A phenylalanine stands on a loop of the target, an aromatic ring among polar neighbours such as serine, arginine and glutamine. The target is the UPF0125 protein FCL42_09190 from Gammaproteobacteria, and the binder is a nanobody.

Target sequence: MFKLDVVYALPDSATVIAVEAQEGDTIEQLVERSGIVQRHPEIDPKQNKVGIFSRQVKWDYQIQKGDRIEIYRPLIADPKEVRKRRAEQAKDKRS

Starting nanobody: QVQLVESVGGLVQPGDSLRLSCAASGPRFNLYAFAWFRQVPGKEREFVSHISWDGRTRYADSVEGRFTISRDSAKRTVYLQMNTLAPEDTAAYYCAAIPFGVPSMDEPEYYDSWGQGTLVTVSS

Here is the predicted structure of the unmutated complex.
């Protein structure tokens, strides 16, 4: 058994969680085992791409010792809409 | 959030070398992946090079063997060494950054932070 990190990067933040792993474990199993989905419920194999050191792999990729699992945010087609939603959320907090 | 500032570019002759730098300010430099893109007016941004947070490098076919990307954590700086420059390398060069990495390194929309760009001109 060995430890590896599962990471999820957002525009303004990143979450890093260490998980105990064995060779042959899949990314899907380790993402679930890490608990990162409880912290970020939007994570979904149908919506998010995953990779190892900026190299996209499938969710059923079998990890190796030394790997770090990267969960990528979905591509946003219109950055203006993302900024608009954030501004509206910040306004609501202050009211 | 990381702020990026490219070095001054320049006007050079074919066959010359030039080194660009990209100073990155902000926390957690070591957790960012960096890339260089270039753009000729009227065209889309073109991928040039990528360096992962752990130092692995990748290059566009058009520059592989001539350009080298590197990073220096102590100076919080990313470099692009450009050798054997040709007129087709003339462009505005931009550095870009994203925490950790990207699934497709030639997709500009994945990168969160961008420099303002610096012009490199290779005379014809």

All structures and binding outcomes here are computed predictions, and none comes from an experiment. Residues are numbered sequentially along each chain, not by an antibody scheme. Each variant is made from, and compared with, the best design so far, called the parent.

What does Asp54Leu do in CDR2, the binder's second recognition loop? It brings a predicted loss. The aspartate lies against the ring of target Phe53, whereas the leucine variant cannot be placed reliably on the target. Leucine is ordinarily a good partner for an aromatic ring, so the aspartate may have another job, such as shaping its loop.

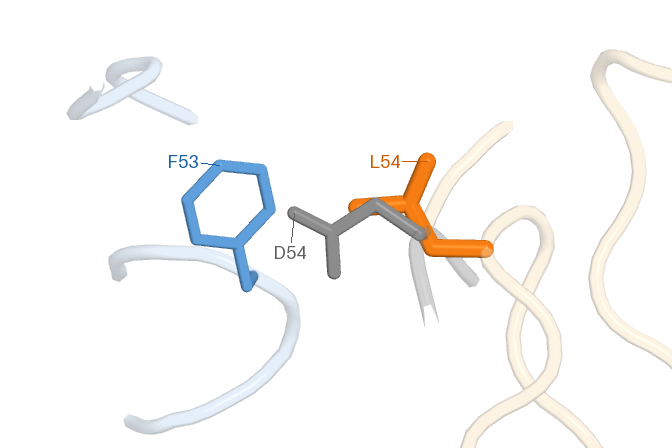
Asp54Leu beside target Phe53, with the old side chain in gray, the new one in orange and the target in blue. Dashes in these pictures mark polar contacts in a single prediction; the description keeps to bonds found in a majority of the models.

How does Ile98Gln fare, near the start of the binder's long CDR3 loop? It is predicted to be deleterious. Ile98 only grazes target Arg73, yet with glutamine there is no convincing model of the complex. So light a contact explains little; perhaps the hydrophobic isoleucine supports the loop itself.

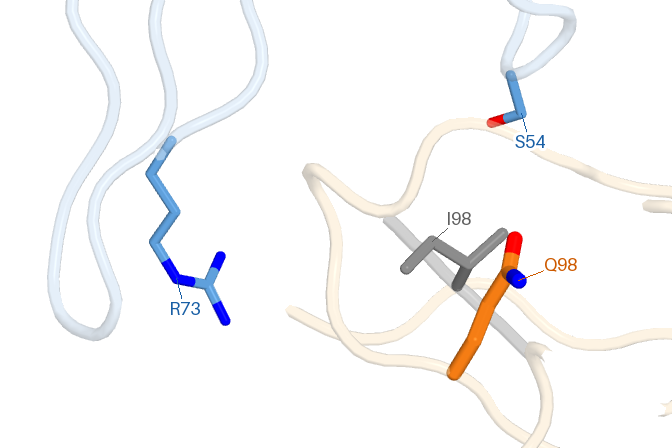
Ile98Gln, shown with target Ser54 and Arg73.

Further along CDR3, what comes of Met105Asn? The result is a predicted loss. The methionine just brushes target Ser54, and its shorter, polar replacement leaves the binder's position uncertain. The contacts do not reveal why.

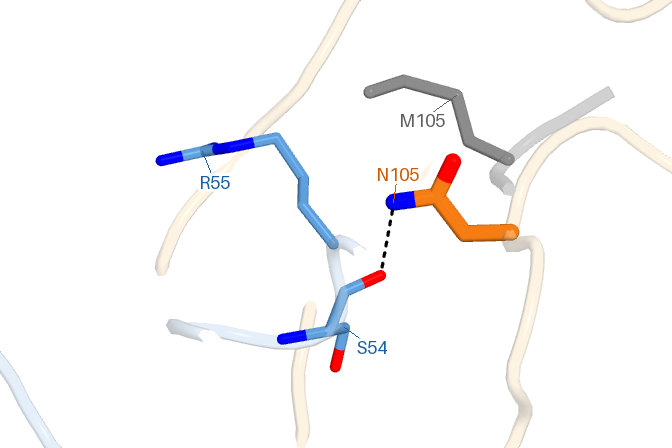
Met105Asn near target Ser54 and Arg55.

What about Pro103Trp, in the middle of CDR3? This edit is predicted to be deleterious, and the starting design remains the parent. Proline nestles against target Lys49, Gln56 and Tyr72, while the tryptophan variant has no dependable pose. The large indole may not fit, and the loop may miss the constraint that proline puts on its backbone.

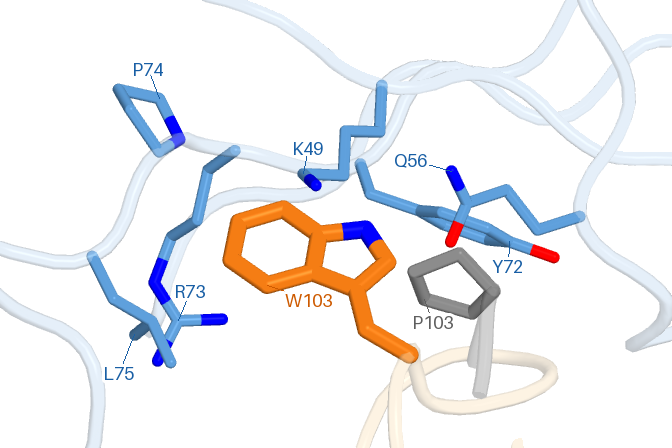
Pro103Trp among target Lys49, Gln56, Tyr72, Arg73, Pro74 and Leu75.

What happens with Trp53Asp in the binder's CDR2? It gives a predicted gain and is carried forward. The tryptophan rests against target Phe53 and Arg68; the aspartate trades that packing for a salt bridge to Arg68, whose positive charge plausibly suits a small polar partner better than a bulky ring. The binder also shifts, bringing its Pro99 against target Ala9 and separating its Arg58 from the similarly charged target Arg55. These changes may share in the benefit.

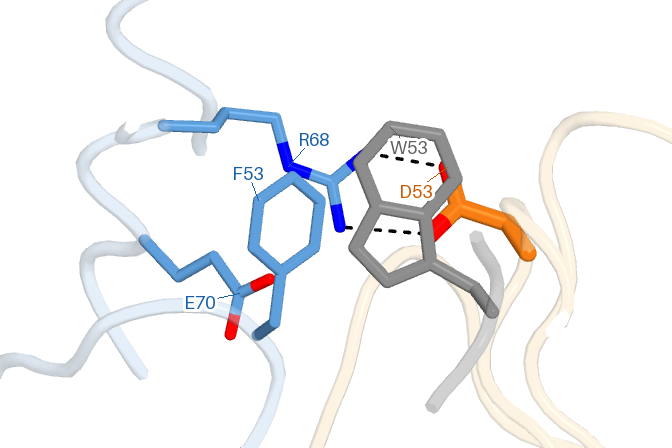
Trp53Asp with target Phe53, Arg68 and Glu70.

How does the new parent respond to three CDR3 edits, Pro103Leu/Glu107Asp/Tyr110Met? Together they produce a predicted loss. Leu103 keeps the proline's partners, target Lys49, Gln56 and Tyr72, but the pose moves. The parent's Glu107 forms a salt bridge with target Arg83, while the shorter aspartate finds no lasting partner. Binder Tyr110 hydrogen-bonds to target Lys49 and leans on Leu75, whereas methionine merely skims target Arg73. The lost polar contacts are a plausible cause, but no single edit can be blamed.

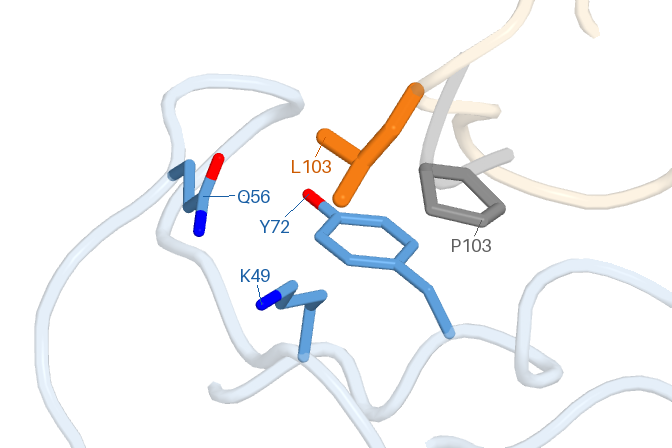
Pro103Leu with target Lys49, Gln56 and Tyr72.

What follows from Asp54Ser/Pro99Asn/Gly101Asp, which spans CDR2 and CDR3? The set is predicted to be strongly deleterious. In the parent, Asp54 meets target Phe53, Pro99 meets target Ala9, and Gly101 lightly touches target Ser54, Glu70 and Tyr72. The variant yields no trustworthy arrangement to compare with this. An acid near Glu70 could be repelled, and asparagine may suit the methyl group of Ala9 poorly, but the three effects cannot be separated.

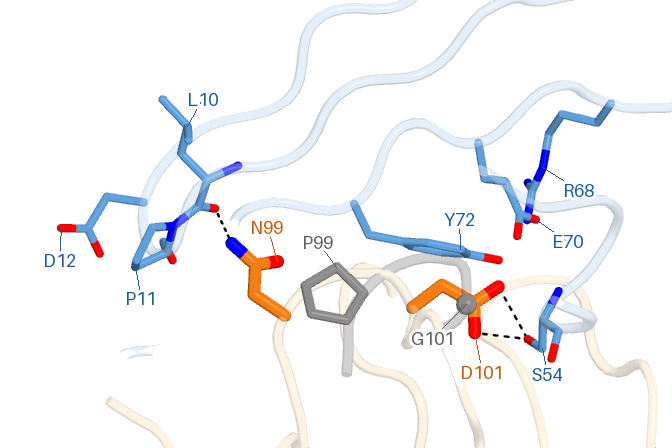
Gly101Asp and Pro99Asn with target Leu10, Pro11, Asp12, Ser54, Arg68, Glu70 and Tyr72.

Toward the end of CDR3, what is the effect of Glu109Trp? A predicted loss. The glutamate forms a salt bridge with target Arg86, while the tryptophan settles against target Pro79 in an altered pose. The new packing apparently does not repay the cost of giving up a charge pair and accommodating so large a ring.

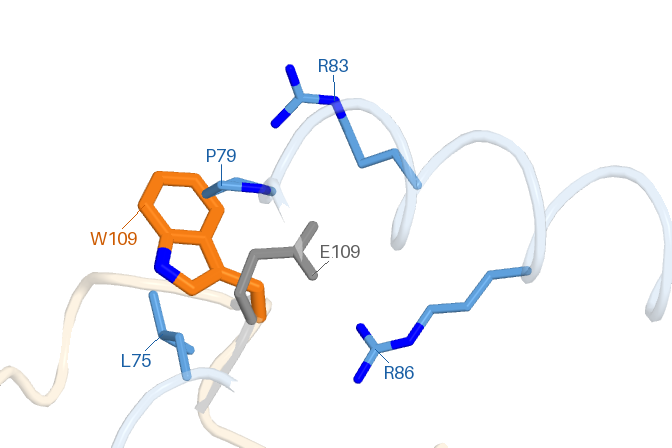
Glu109Trp with target Leu75, Pro79, Arg83 and Arg86, the old binder laid onto the new pose.

What does Pro103Trp do now that the parent carries Asp53? Here the predicted loss is large. Proline still sits against target Lys49, Gln56 and Tyr72, and tryptophan again leaves the complex without a reliable model. The same direction in two backgrounds suggests that the difficulty belongs to this position.

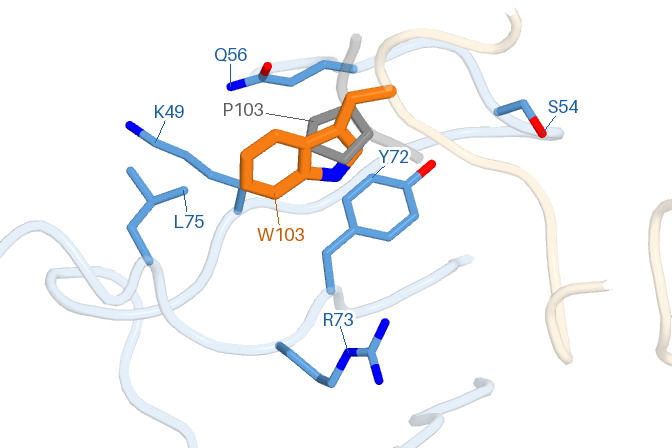
Pro103Trp with target Lys49, Ser54, Gln56, Tyr72, Arg73 and Leu75.

How does Val102Ile, which adds one carbon to CDR3, turn out? It is predicted to be highly deleterious. Val102 hydrogen-bonds through its backbone to target Ser54, and the isoleucine variant cannot be positioned with confidence. Isoleucine has the same backbone groups, so any harm to that bond would be indirect, perhaps through crowding that displaces the loop.

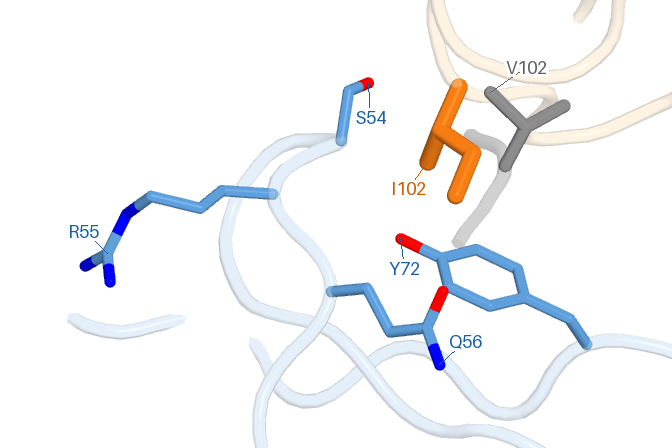
Val102Ile beside target Ser54, Arg55, Gln56 and Tyr72.

One position earlier, what does Gly101Ala bring? It brings a predicted loss. Glycine and alanine both make only glancing contact with target Ser54, Glu70 and Tyr72. The difference appears on either side: binder Phe100 loses its packing with target Ala9, and binder Pro103 with target Gln56. Glycine's small size or backbone freedom may let those neighbours seat themselves.

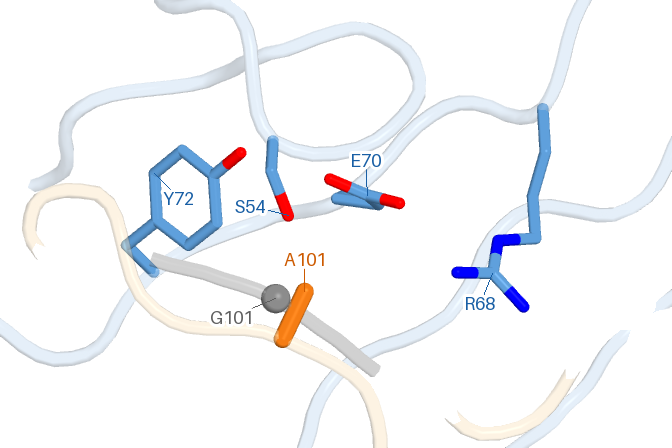
Gly101Ala with target Ser54, Arg68, Glu70 and Tyr72.

What is the outcome of Pro99Leu, also in CDR3? It is predicted to be beneficial, and Leu99 joins Asp53 in the parent. Both proline and leucine lie against target Ala9, so the contacts alone do not explain the gain. Leucine may cover this nonpolar spot more fully, or allow a backbone shape that proline forbids.

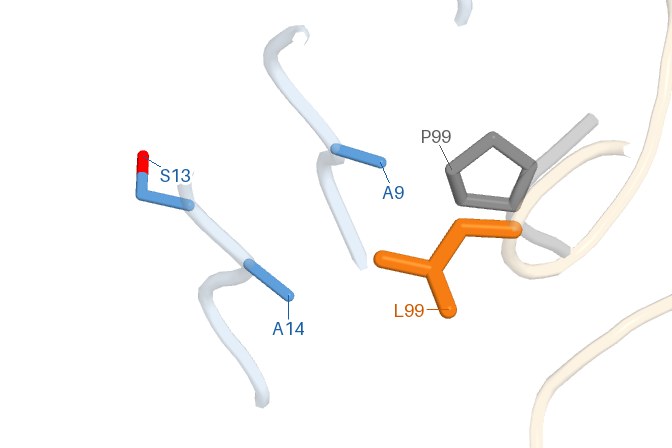
Pro99Leu next to target Ala9, Ser13 and Ala14.

What happens when CDR2 and CDR3 change together in Asp53Ser/Ser104Asn/Glu109Leu? The variant shows a large predicted gain and becomes the parent with all three edits. Ser53 keeps hold of target Arg68, through a hydrogen bond in place of the salt bridge. Binder position 104 has no stable contact with the target before or after. Glu109, which in the outgoing parent only grazes target Leu75 and Pro79, gives way to a leucine that packs against Leu75, and binder His50 gains packing with target Ser54. Pairing two leucines is an attractive explanation, but no variant isolates it.

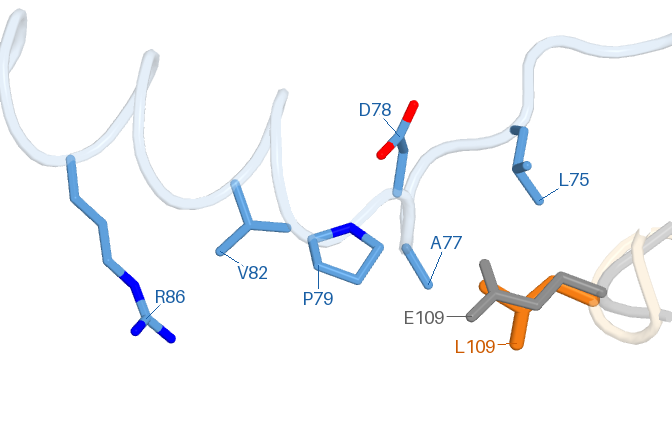
Glu109Leu with target Leu75, Ala77, Asp78, Pro79, Val82 and Arg86.

How does Phe100Trp in CDR3 compare with this parent? It comes out as a large predicted loss. The phenylalanine lies against target Val7, Tyr8, Ala9, Ala14, Val16 and Arg68, and its backbone hydrogen-bonds to Arg68. Tryptophan keeps all of this and reaches target Glu70 as well, but binder Arg56 comes away from target Phe53. The larger ring may fit only by straining the rest of the interface, so touching more of the target is no guarantee of improvement.

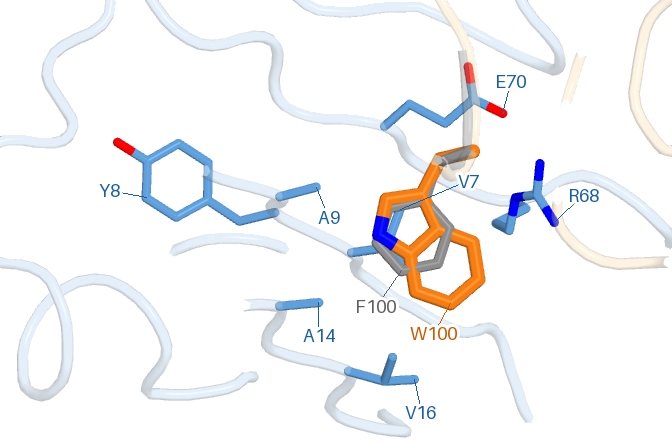
Phe100Trp among target Val7, Tyr8, Ala9, Ala14, Val16, Arg68 and Glu70.

What does Pro103Ser do in the same loop? It is predicted to be strongly deleterious. Serine retains the proline's contacts with target Lys49 and Tyr72 but not with Gln56, and binder Arg56 loses its packing on target Phe53. Since both a small and a large replacement fare worse, proline's particular shape and rigidity probably matter.

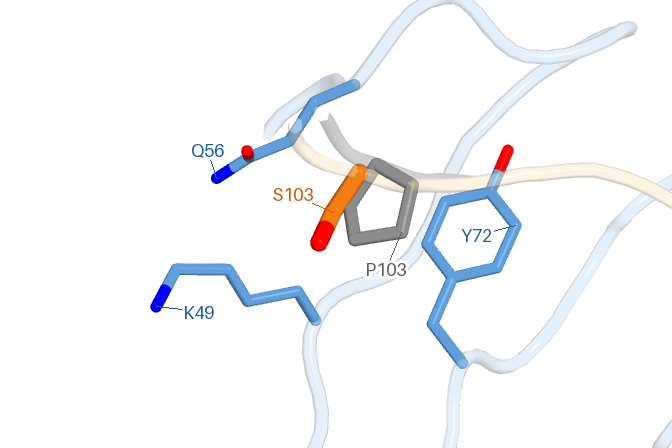
Pro103Ser facing target Lys49, Gln56 and Tyr72.

What of Ile98Leu, which moves a side-chain branch near the base of CDR3? The predicted loss is large. Either residue makes only faint contact with target Arg73, but with leucine, binder Arg56 no longer rests on target Phe53, nor binder Pro103 on target Gln56. Taken with the glutamine variant, this suggests that hydrophobicity is not enough and that isoleucine's shape helps position the loop.

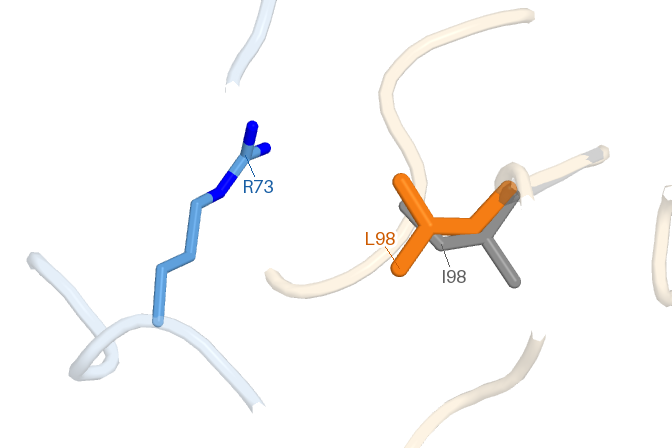
Ile98Leu near target Arg73, the old binder laid onto the new pose.

The best design overall carries Trp53Ser/Pro99Leu/Ser104Asn/Glu109Leu relative to the start. It represents a large predicted gain, and its interface is modelled with confidence.

Its sequence: QVQLVESVGGLVQPGDSLRLSCAASGPRFNLYAFAWFRQVPGKEREFVSHISSDGRTRYADSVEGRFTISRDSAKRTVYLQMNTLAPEDTAAYYCAAILFGVPNMDEPLYYDSWGQGTLVTVSS

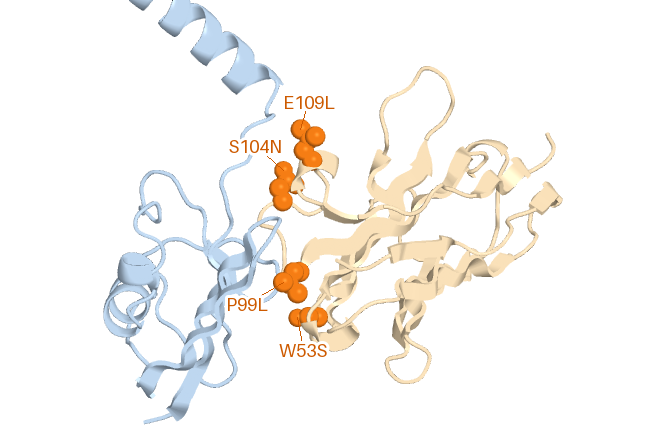
The whole final complex, with the target in pale blue, the binder in pale orange and the side chains that differ from the start as orange spheres.

Against this target, the predictions favor a CDR3 with closely fitted nonpolar side chains. Binder Phe100 covers the patch formed by target Val7, Tyr8, Ala9, Ala14 and Val16, with Leu99 beside it on target Ala9. Binder Pro103 fits against target Lys49, Gln56 and Tyr72. Binder Glu107, Leu109 and Tyr110 gather around target Leu75, although the support for Leu109, like that for Ser53 and Asn104, comes from a combined variant.

Around this packing, they favor a small polar residue at binder position 53 that can bond with target Arg68. The best design also keeps hydrogen bonds from its His50 and its Val102 backbone to target Ser54, and a salt bridge from its Asp112 to target Arg73. Its Ser52, Asp54 and Arg56 lie against target Phe53, the loop phenylalanine.

The predictions disfavor tryptophan at binder positions 53, 100, 103 and 109, leucine at 54 and asparagine at 105. They also argue for keeping binder Ile98, Gly101, Val102 and Pro103, which appear to set the shape of CDR3: even modest changes there are predicted to weaken binding.